# Design review: a minibinder against a bacterial VapC toxin

The target is a VapC family toxin from a bacterial type II toxin-antitoxin system. Its binding site combines a largely hydrophobic helical surface with neighbouring loops and several arginines.

Target sequence: MEKVIIDTDLYIDWINGGGHEDFLIQRPFLRYMSAVVLMELRAGASRQADRALVQRLYDTFARTGRLLNPSPSVFWEAGRVLLLLQRSFHYELKKRFPIINDVLIALTCREIGATLISRNVKDFKTIQRLVPFRLIAIE

Starting binder, 74 residues: MKFKETEAEKKVKEIAEKGYKYINEKSEEAFEEWKKIVSKFDKEELLMLLDPYILQPGPAERLLKVIEELLKEK

A model of the two together, with the target as the first chain:
Amino acid sequence: MEKVIIDTDLYIDWINGGGHEDFLIQRPFLRYMSAVVLMELRAGASRQADRALVQRLYDTFARTGRLLNPSPSVFWEAGRVLLLLQRSFHYELKKRFPIINDVLIALTCREIGATLISRNVKDFKTIQRLVPFRLIAIE
Amino acid sequence: MKFKETEAEKKVKEIAEKGYKYINEKSEEAFEEWKKIVSKFDKEELLMLLDPYILQPGPAERLLKVIEELLKEK
């Protein structure tokens, strides 16, 4: 069975006007949720309807045992990946703070054997050069 | 990347169409047919079916409630 984590950007697109029905609605993936994704969604949920949807996501994934925190190993490896992103790809973490979240999400996918689905092709492809994980990039 | 479609995925896709018929048409017959089949699903099949309904407030609430109750039994 194919395990999937959906990135923040697809959920945001759905919230703001729909879209990505093939990945969010129609395909029968076994979905896991990253706590990092939920944190980002909650932080951006300015409208009551959006907050209600994010709450439903949290409650359902937590109750069914499919809500994942980054493990200590994921955090430890994230430090290495972030160092290499700075040295080899010239990322400036002070200006690119969201890249930290992307690394944590990708490494969580790697740890559980899930495929990440995201529109952030550039950043995740760059991370893929440093650590293997499965990605479906939507351009 | 190709996803191999399992027996469970094929089963879930077939039943999802009946659920969407209820969502779109409000057919009580479609709901009862859907419920009868879904009541026999295992935990993973229920989880695969569940998440799309979370994202579809209103019309899907009745379907979501059935799945959540079934998951408590697993």

Every structure and binding outcome here is computed, and none is measured.

In the starting model, binder Leu55 reaches from a loop into a patch formed by target Tyr11, Trp14, Leu24, Ile25 and Leu53. Just before that loop, in the binder's third helix, Asp51 forms a salt bridge with target Arg66. The binder's first helix lies against target Pro28, while its N-terminal tail places Phe3 beside target Phe29.

Each round makes substitutions in the running best, initially the starting binder, and is compared with it.

## Round 1: Asp51→Gln + Pro57→Thr

Asp51→Gln + Pro57→Thr seems to diminish predicted affinity sharply. Binder Asp51 originally rests against target Arg31 and Phe61 and pairs with Arg66, whereas binder Pro57, in the loop, has no consistent partner. The variant cannot be placed reliably on the target, so its contacts are unknown.

Removing a negative charge beside target arginines is a plausible cost, but so is loosening the loop by removing a proline. Neither substitution is kept.

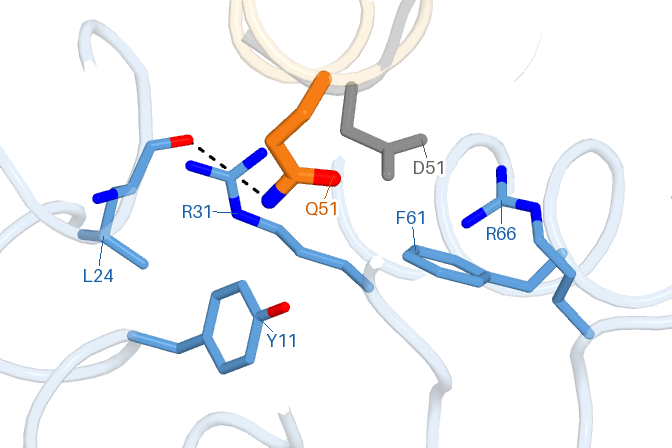
Binder Asp51→Gln, with the old side chain in gray, the new one in orange and target residues, including Arg31, Phe61 and Arg66, in blue. Throughout, dashed lines are the polar contacts of just the one model drawn; the text counts only contacts that most of the models share.

## Round 2: Gln56→Pro + Pro57→Gly

Gln56→Pro + Pro57→Gly is expected to weaken binding. These binder loop residues have little direct contact to lose, since only Gln56 grazes the target, at Trp14 and Ile25. Even so, the variant yields no dependable bound structure.

Proline restricts the backbone and glycine frees it, so the pair may reshape the loop that presents binder Leu55. The starting binder remains the running best.

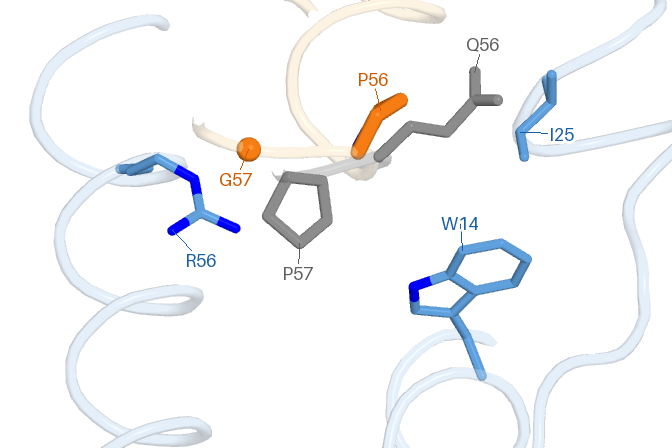
Binder Gln56→Pro + Pro57→Gly, shown with target Trp14, Ile25 and Arg56.

## Round 3: Lys2→Leu + Tyr20→Arg

Lys2→Leu + Tyr20→Arg appears to improve modelled binding to the target. In the binder's first helix, Tyr20 lies against target Ile25 and hydrogen-bonds to its backbone, while Arg20 only brushes it in this model. At binder position 2, neither lysine nor leucine holds a stable contact.

Elsewhere, binder Met48 gains target Phe29 and binder Pro52 loses target Arg31. These shifts do not clearly explain the gain, and neither substitution can be credited alone. Both are carried forward.

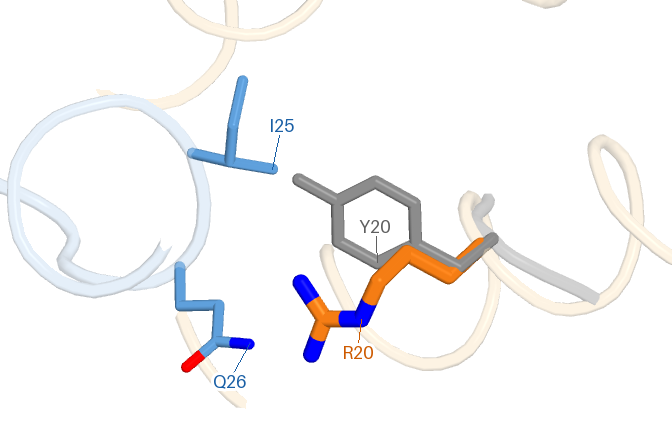
Binder Tyr20→Arg, shown with target Ile25 and Gln26.

## Round 4: Gln56→Phe

Versus the running best, the Gln56→Phe variant is predicted to bind worse. In the binder loop, Gln56 touches target Ile25, and the phenyl ring keeps that contact while adding Trp14. Binder Ile54 and Pro57 also gain contacts with target Arg56.

However, binder Leu55 loses its packing against target Tyr11 and its backbone hydrogen bond to Trp14. In this setting, the ring may gain surface at its neighbour's expense. Gln56 stays.

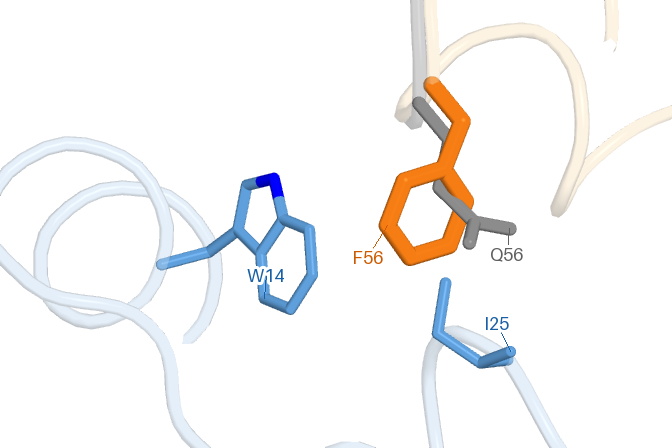
Binder Gln56→Phe, shown with target Trp14 and Ile25.

## Round 5: Pro52→Leu

Computed affinity after Pro52→Leu stands above that of the running best. Pro52, in the binder's third helix, reaches only target Ile25, whereas leucine extends across Ile25, Gln26 and Pro28. A longer aliphatic side chain probably fills the space along this stretch more completely.

The binder's N-terminal region also engages, with Leu2 meeting target Phe23, and binder Phe3 and Glu5 meeting target Arg27. The gain comes despite some losses, including the hydrogen bond between binder Leu55 and target Trp14. Leu52 is carried forward.

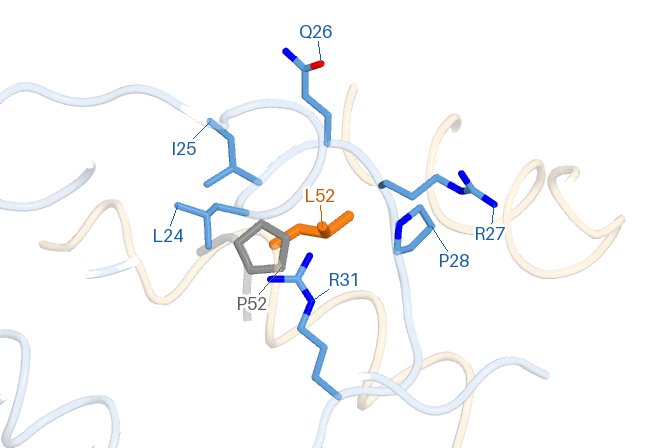
Binder Pro52→Leu, shown with target Leu24 through Pro28 and Arg31.

## Round 6: Glu9→Leu

In the prediction, Glu9→Leu renders the binder far less sticky toward the target. Glu9, in the binder's first helix, forms a salt bridge with target Arg27 and rests on Pro28. Leucine retains only the Pro28 contact. Binder Phe3 and Glu5 also let go of target Arg27, and binder Leu2 leaves target Phe23.

A side chain with no polar group seems poorly suited to holding this edge of the target loop. The substitution is dropped.

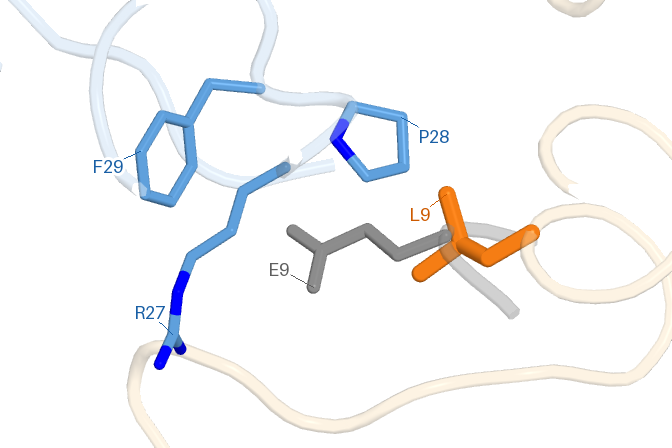
Binder Glu9→Leu, shown with target Arg27, Pro28 and Phe29.

## Round 7: Leu52→Tyr + Glu68→Leu

Leu52→Tyr + Glu68→Leu seems to diminish computed affinity greatly. Binder Tyr52 keeps target Gln26 but gives up Ile25 and Pro28, and binder Arg20 loses a hydrogen bond to the target Ile25 backbone. In the binder's fourth helix, the salt bridge from Glu68 to target Arg63 gives way to glancing contacts with Arg63 and Thr64.

The rigid ring may fit poorly where leucine fits well, although the lost charge could also contribute. Neither substitution is retained.

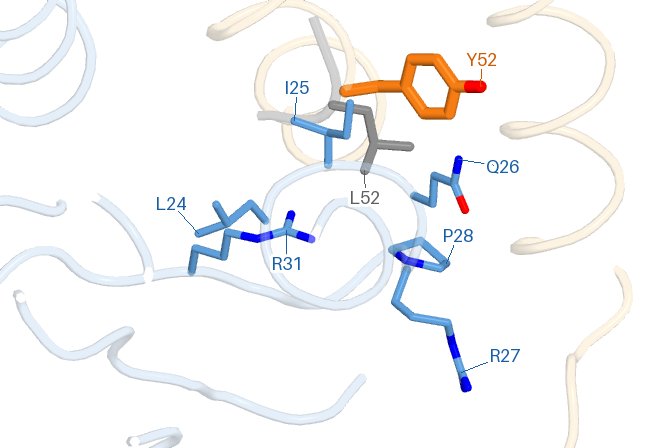
Binder Leu52→Tyr, shown with target residues including Ile25, Gln26 and Pro28.

## Round 8: Lys13→Leu + Asp51→Gln

Lys13→Leu + Asp51→Gln is expected to weaken binding severely. Binder Gln51 hydrogen-bonds to target Arg31 and the Arg27 backbone, but lacks the aspartate's salt bridge to Arg66. In the binder's first helix, Lys13 lies on target Pro28, while Leu13 merely skims Gln26. Binder Glu5 and Glu9 both lose salt bridges to target Arg27.

The new hydrogen bonds apparently do not repay these losses. As in round 1, suspicion falls on removing Asp51, though again that change is not isolated. The running best is unchanged.

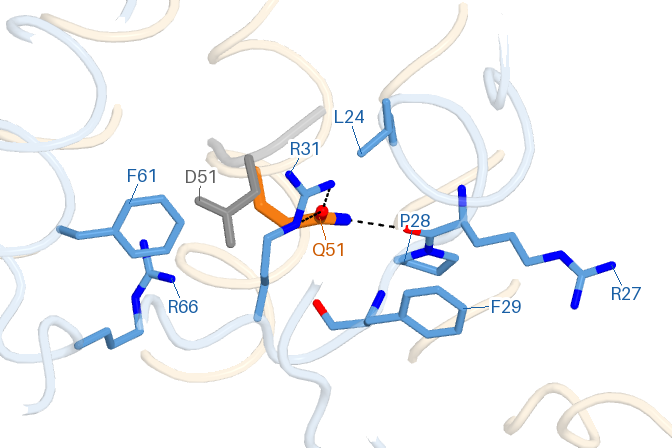
Binder Asp51→Gln, shown with target residues including Arg27, Arg31 and Arg66.

## Round 9: Ile54→Val

Ile54→Val appears to have little effect on predicted binding to the target. In the binder loop, Ile54 contacts target Leu57, Thr60 and Phe61. The shorter valine loses Phe61 but meets target Arg56 through both packing and a backbone hydrogen bond.

Both side chains are hydrophobic and beta-branched, which may explain the roughly even exchange. Ile54 stays.

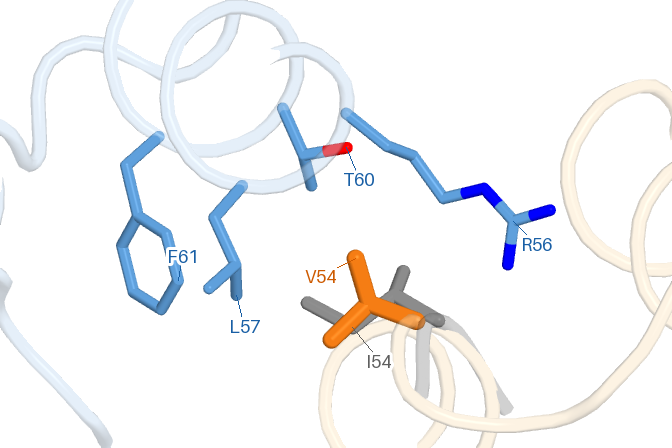
Binder Ile54→Val, shown with target Arg56, Leu57, Thr60 and Phe61.

## Round 10: Glu9→Gln

Versus the running best, the Glu9→Gln variant is modelled to bind better. Binder Gln9 gives up the salt bridge to target Arg27, but stays on Pro28, hydrogen-bonds to its backbone and reaches target Met1. Binder Leu55 regains its hydrogen bond to target Trp14, and binder Met48 returns to target Phe29.

Binder Phe3 and Glu5 release target Arg27 just as in round 6, so losing Arg27 cannot alone explain that earlier drop. A likelier distinction is that glutamine's amide can donate a hydrogen bond to a backbone carbonyl, whereas leucine offers no polar replacement. Gln9 is carried forward.

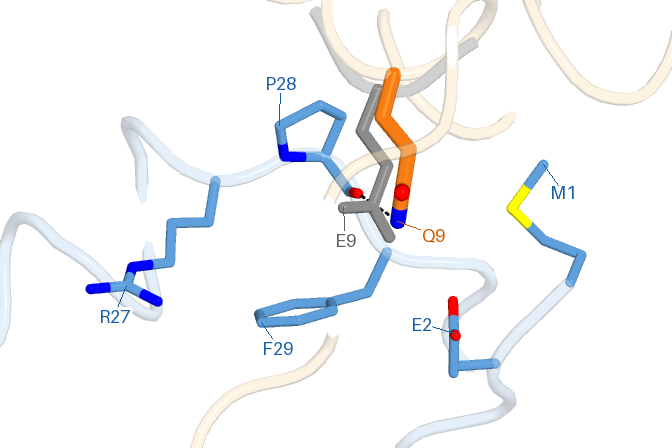
Binder Glu9→Gln, shown with target Met1, Glu2, Arg27, Pro28 and Phe29.

## Round 11: Ile54→Val

Predicted affinity after Ile54→Val, now alongside Gln9, stands about level with that of the running best. Here binder Ile54 already has the backbone hydrogen bond to target Arg56 and touches Leu57. Valine preserves both and adds packing against target Arg56 and Thr60.

The extra contacts bring no clear advantage, which again suggests that either residue serves. The running best keeps Ile54.

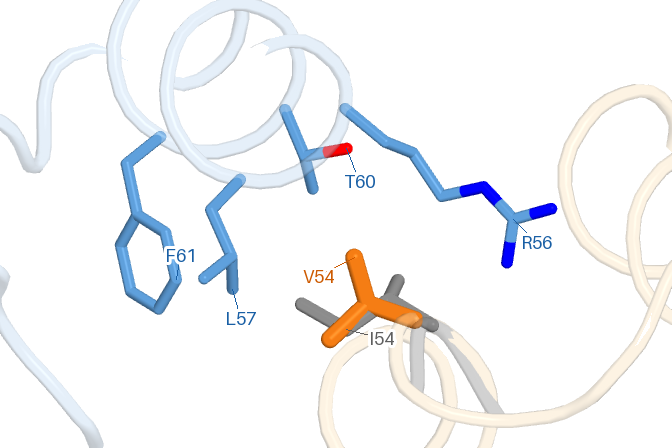
Binder Ile54→Val, drawn beside target Arg56, Leu57, Thr60 and Phe61.

## Round 12: Leu55→Phe + Glu68→Gln

As modelled, Leu55→Phe + Glu68→Gln loosens the binder's hold on the target. Phenylalanine occupies much the same hydrophobic patch as binder Leu55, but loses target Leu57 and the backbone hydrogen bond to Trp14. Binder Gln68 only grazes target Arg63, where glutamate forms a salt bridge.

A flat ring may match the patch less well than a branched chain, though its effect cannot be separated from the lost charge. Both substitutions are set aside.

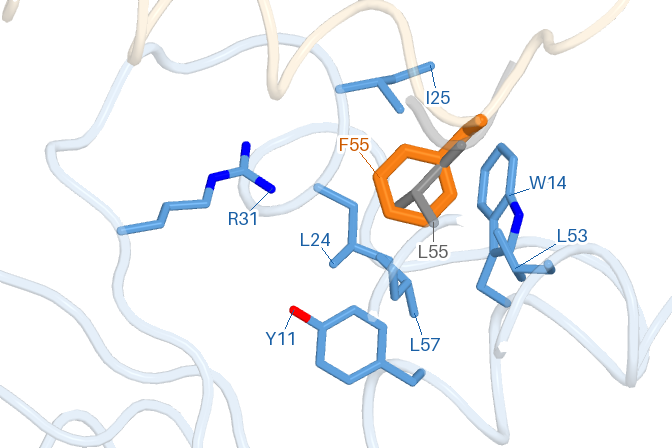
Binder Leu55→Phe, shown with target residues including Tyr11, Trp14, Leu53 and Leu57.

## Round 13: Phe3→Lys + Gln56→Phe

Phe3→Lys + Gln56→Phe seems to enhance predicted affinity. In the binder's tail, Phe3 contacts target Glu2, Phe29 and Thr115. Lysine keeps only Glu2 and sits near the like charge of target Arg134. In the binder loop, Phe56 settles against target Ile25, which Gln56 only brushes.

The contacts give no clear explanation. Since Phe56 alone is unfavourable in round 4, either Lys3 supplies the gain or the ring works better in its changed surroundings, where binder Leu55 keeps its contacts. Both substitutions are carried forward.

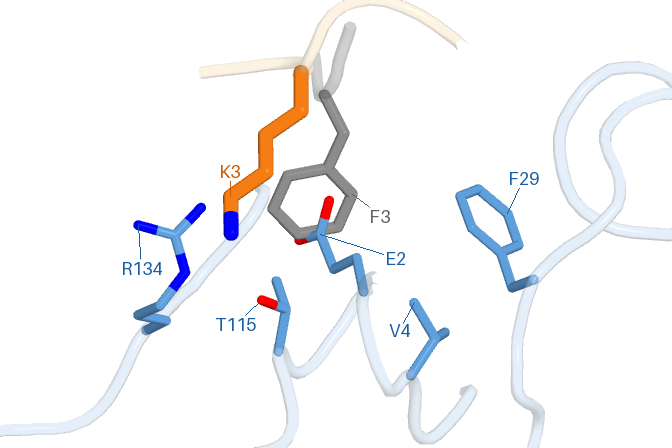
Binder Phe3→Lys, shown with target residues including Glu2, Phe29, Thr115 and Arg134.

## Round 14: Met1→Arg + Leu52→Pro

Met1→Arg + Leu52→Pro is expected to weaken binding greatly. Binder Met1 lightly touches target Arg134 and Ile136, and arginine finds no lasting partner. Restoring proline at binder position 52 retains target Ile25 but forfeits Gln26 and Pro28. Binder Arg20 also loses its hydrogen bond to target Ile25.

Given round 5, the reversion is the likelier cause, although Arg1 may add to it. Neither is kept.

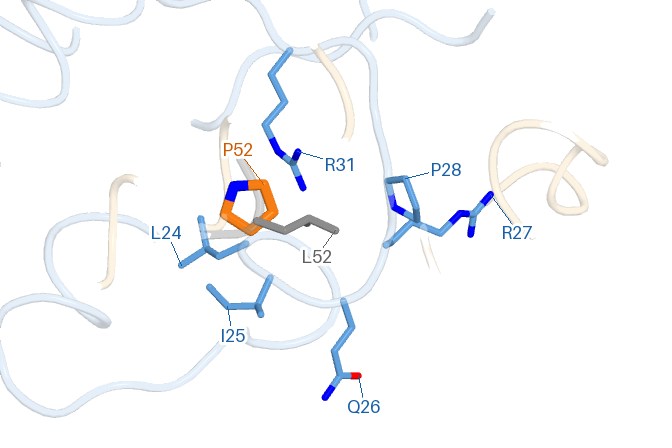
Binder Leu52→Pro, shown with target residues including Ile25, Gln26 and Pro28.

## Round 15: Phe56→Trp

Phe56→Trp appears to impair computed binding to the target. The larger ring in the binder loop keeps target Ile25 and adds Trp14, while binder Lys3 gains a backbone hydrogen bond to target Arg27.

No lost contact accounts for the decline. As in round 4, however, a ring pressing on target Trp14 accompanies a poorer result, perhaps through crowding. Phe56 stays.

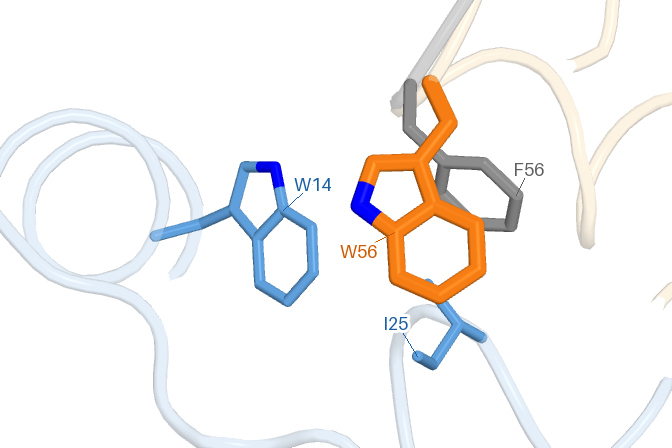
Binder Phe56→Trp, shown with target Trp14 and Ile25.

## Round 16: Glu44→Gln + Leu55→Met

Versus the running best, the Glu44→Gln + Leu55→Met variant is predicted to bind worse. Gln44, in the binder's third helix, makes fuller contact with target Met1 and Leu30 than glutamate does. Binder Met55 stays in the hydrophobic patch but loses target Leu24, Leu57 and the hydrogen bond to Trp14. Binder Pro57 leaves target Leu53, and binder Glu68 loses a salt bridge to target Arg56.

Flexible, unbranched methionine may fill the patch less well, though the pairing leaves this uncertain. Neither substitution is adopted.

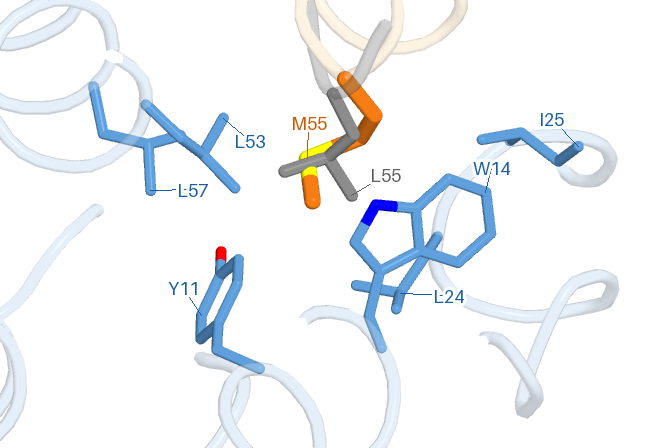
Binder Leu55→Met, shown with target Tyr11, Trp14, Leu24, Ile25, Leu53 and Leu57.

## The final design

The overall best is the round 13 design, carrying Lys2→Leu + Phe3→Lys + Glu9→Gln + Tyr20→Arg + Pro52→Leu + Gln56→Phe. It is predicted to bind far better than the starting binder, and its interface is modelled with confidence.

Final sequence: MLKKETEAQKKVKEIAEKGRKYINEKSEEAFEEWKKIVSKFDKEELLMLLDLYILFPGPAERLLKVIEELLKEK

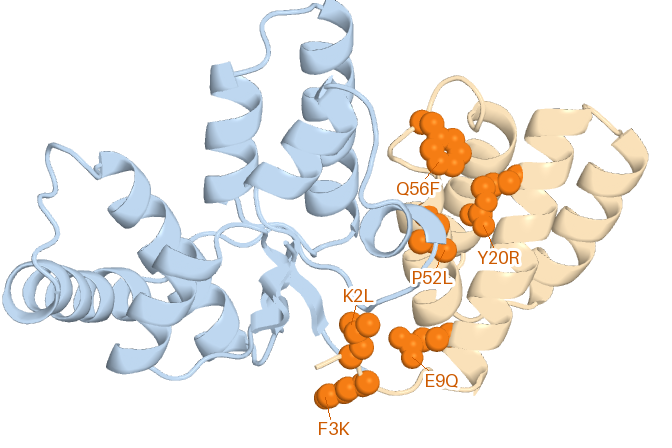
The whole final complex, with the target in pale blue, the binder in pale orange and side chains that differ from the start as orange spheres.

## What this target wants from a binder

The predictions favor a centre of branched aliphatic side chains. Binder Leu52, spanning target Ile25, Gln26 and Pro28, has the support of a single substitution. Binder Leu55 covers the patch around target Tyr11 and Trp14 more fully than phenylalanine or methionine, although both alternatives are tested only in pairs. Binder position 54 accepts isoleucine or valine.

Around that centre, they favor well-placed polar groups. The clearest is binder Gln9, bonded to the backbone of target Pro28. Paired substitutions also suggest keeping binder Asp51 opposite target Arg66, and binder Glu68 within reach of target Arg56 or Arg63. In the final model, binder Leu2 lies against target Phe23, binder Lys3 against target Glu2, and binder Arg20 and Phe56 engage target Ile25, but none of these has a separately established benefit.

The predictions discourage leucine at binder position 9 and a ring at binder position 56 that presses on target Trp14. With less certainty about the cause, they also argue against tyrosine or a return to proline at binder position 52, neutralizing Asp51 or Glu68, and removing Pro57 from the loop that presents Leu55.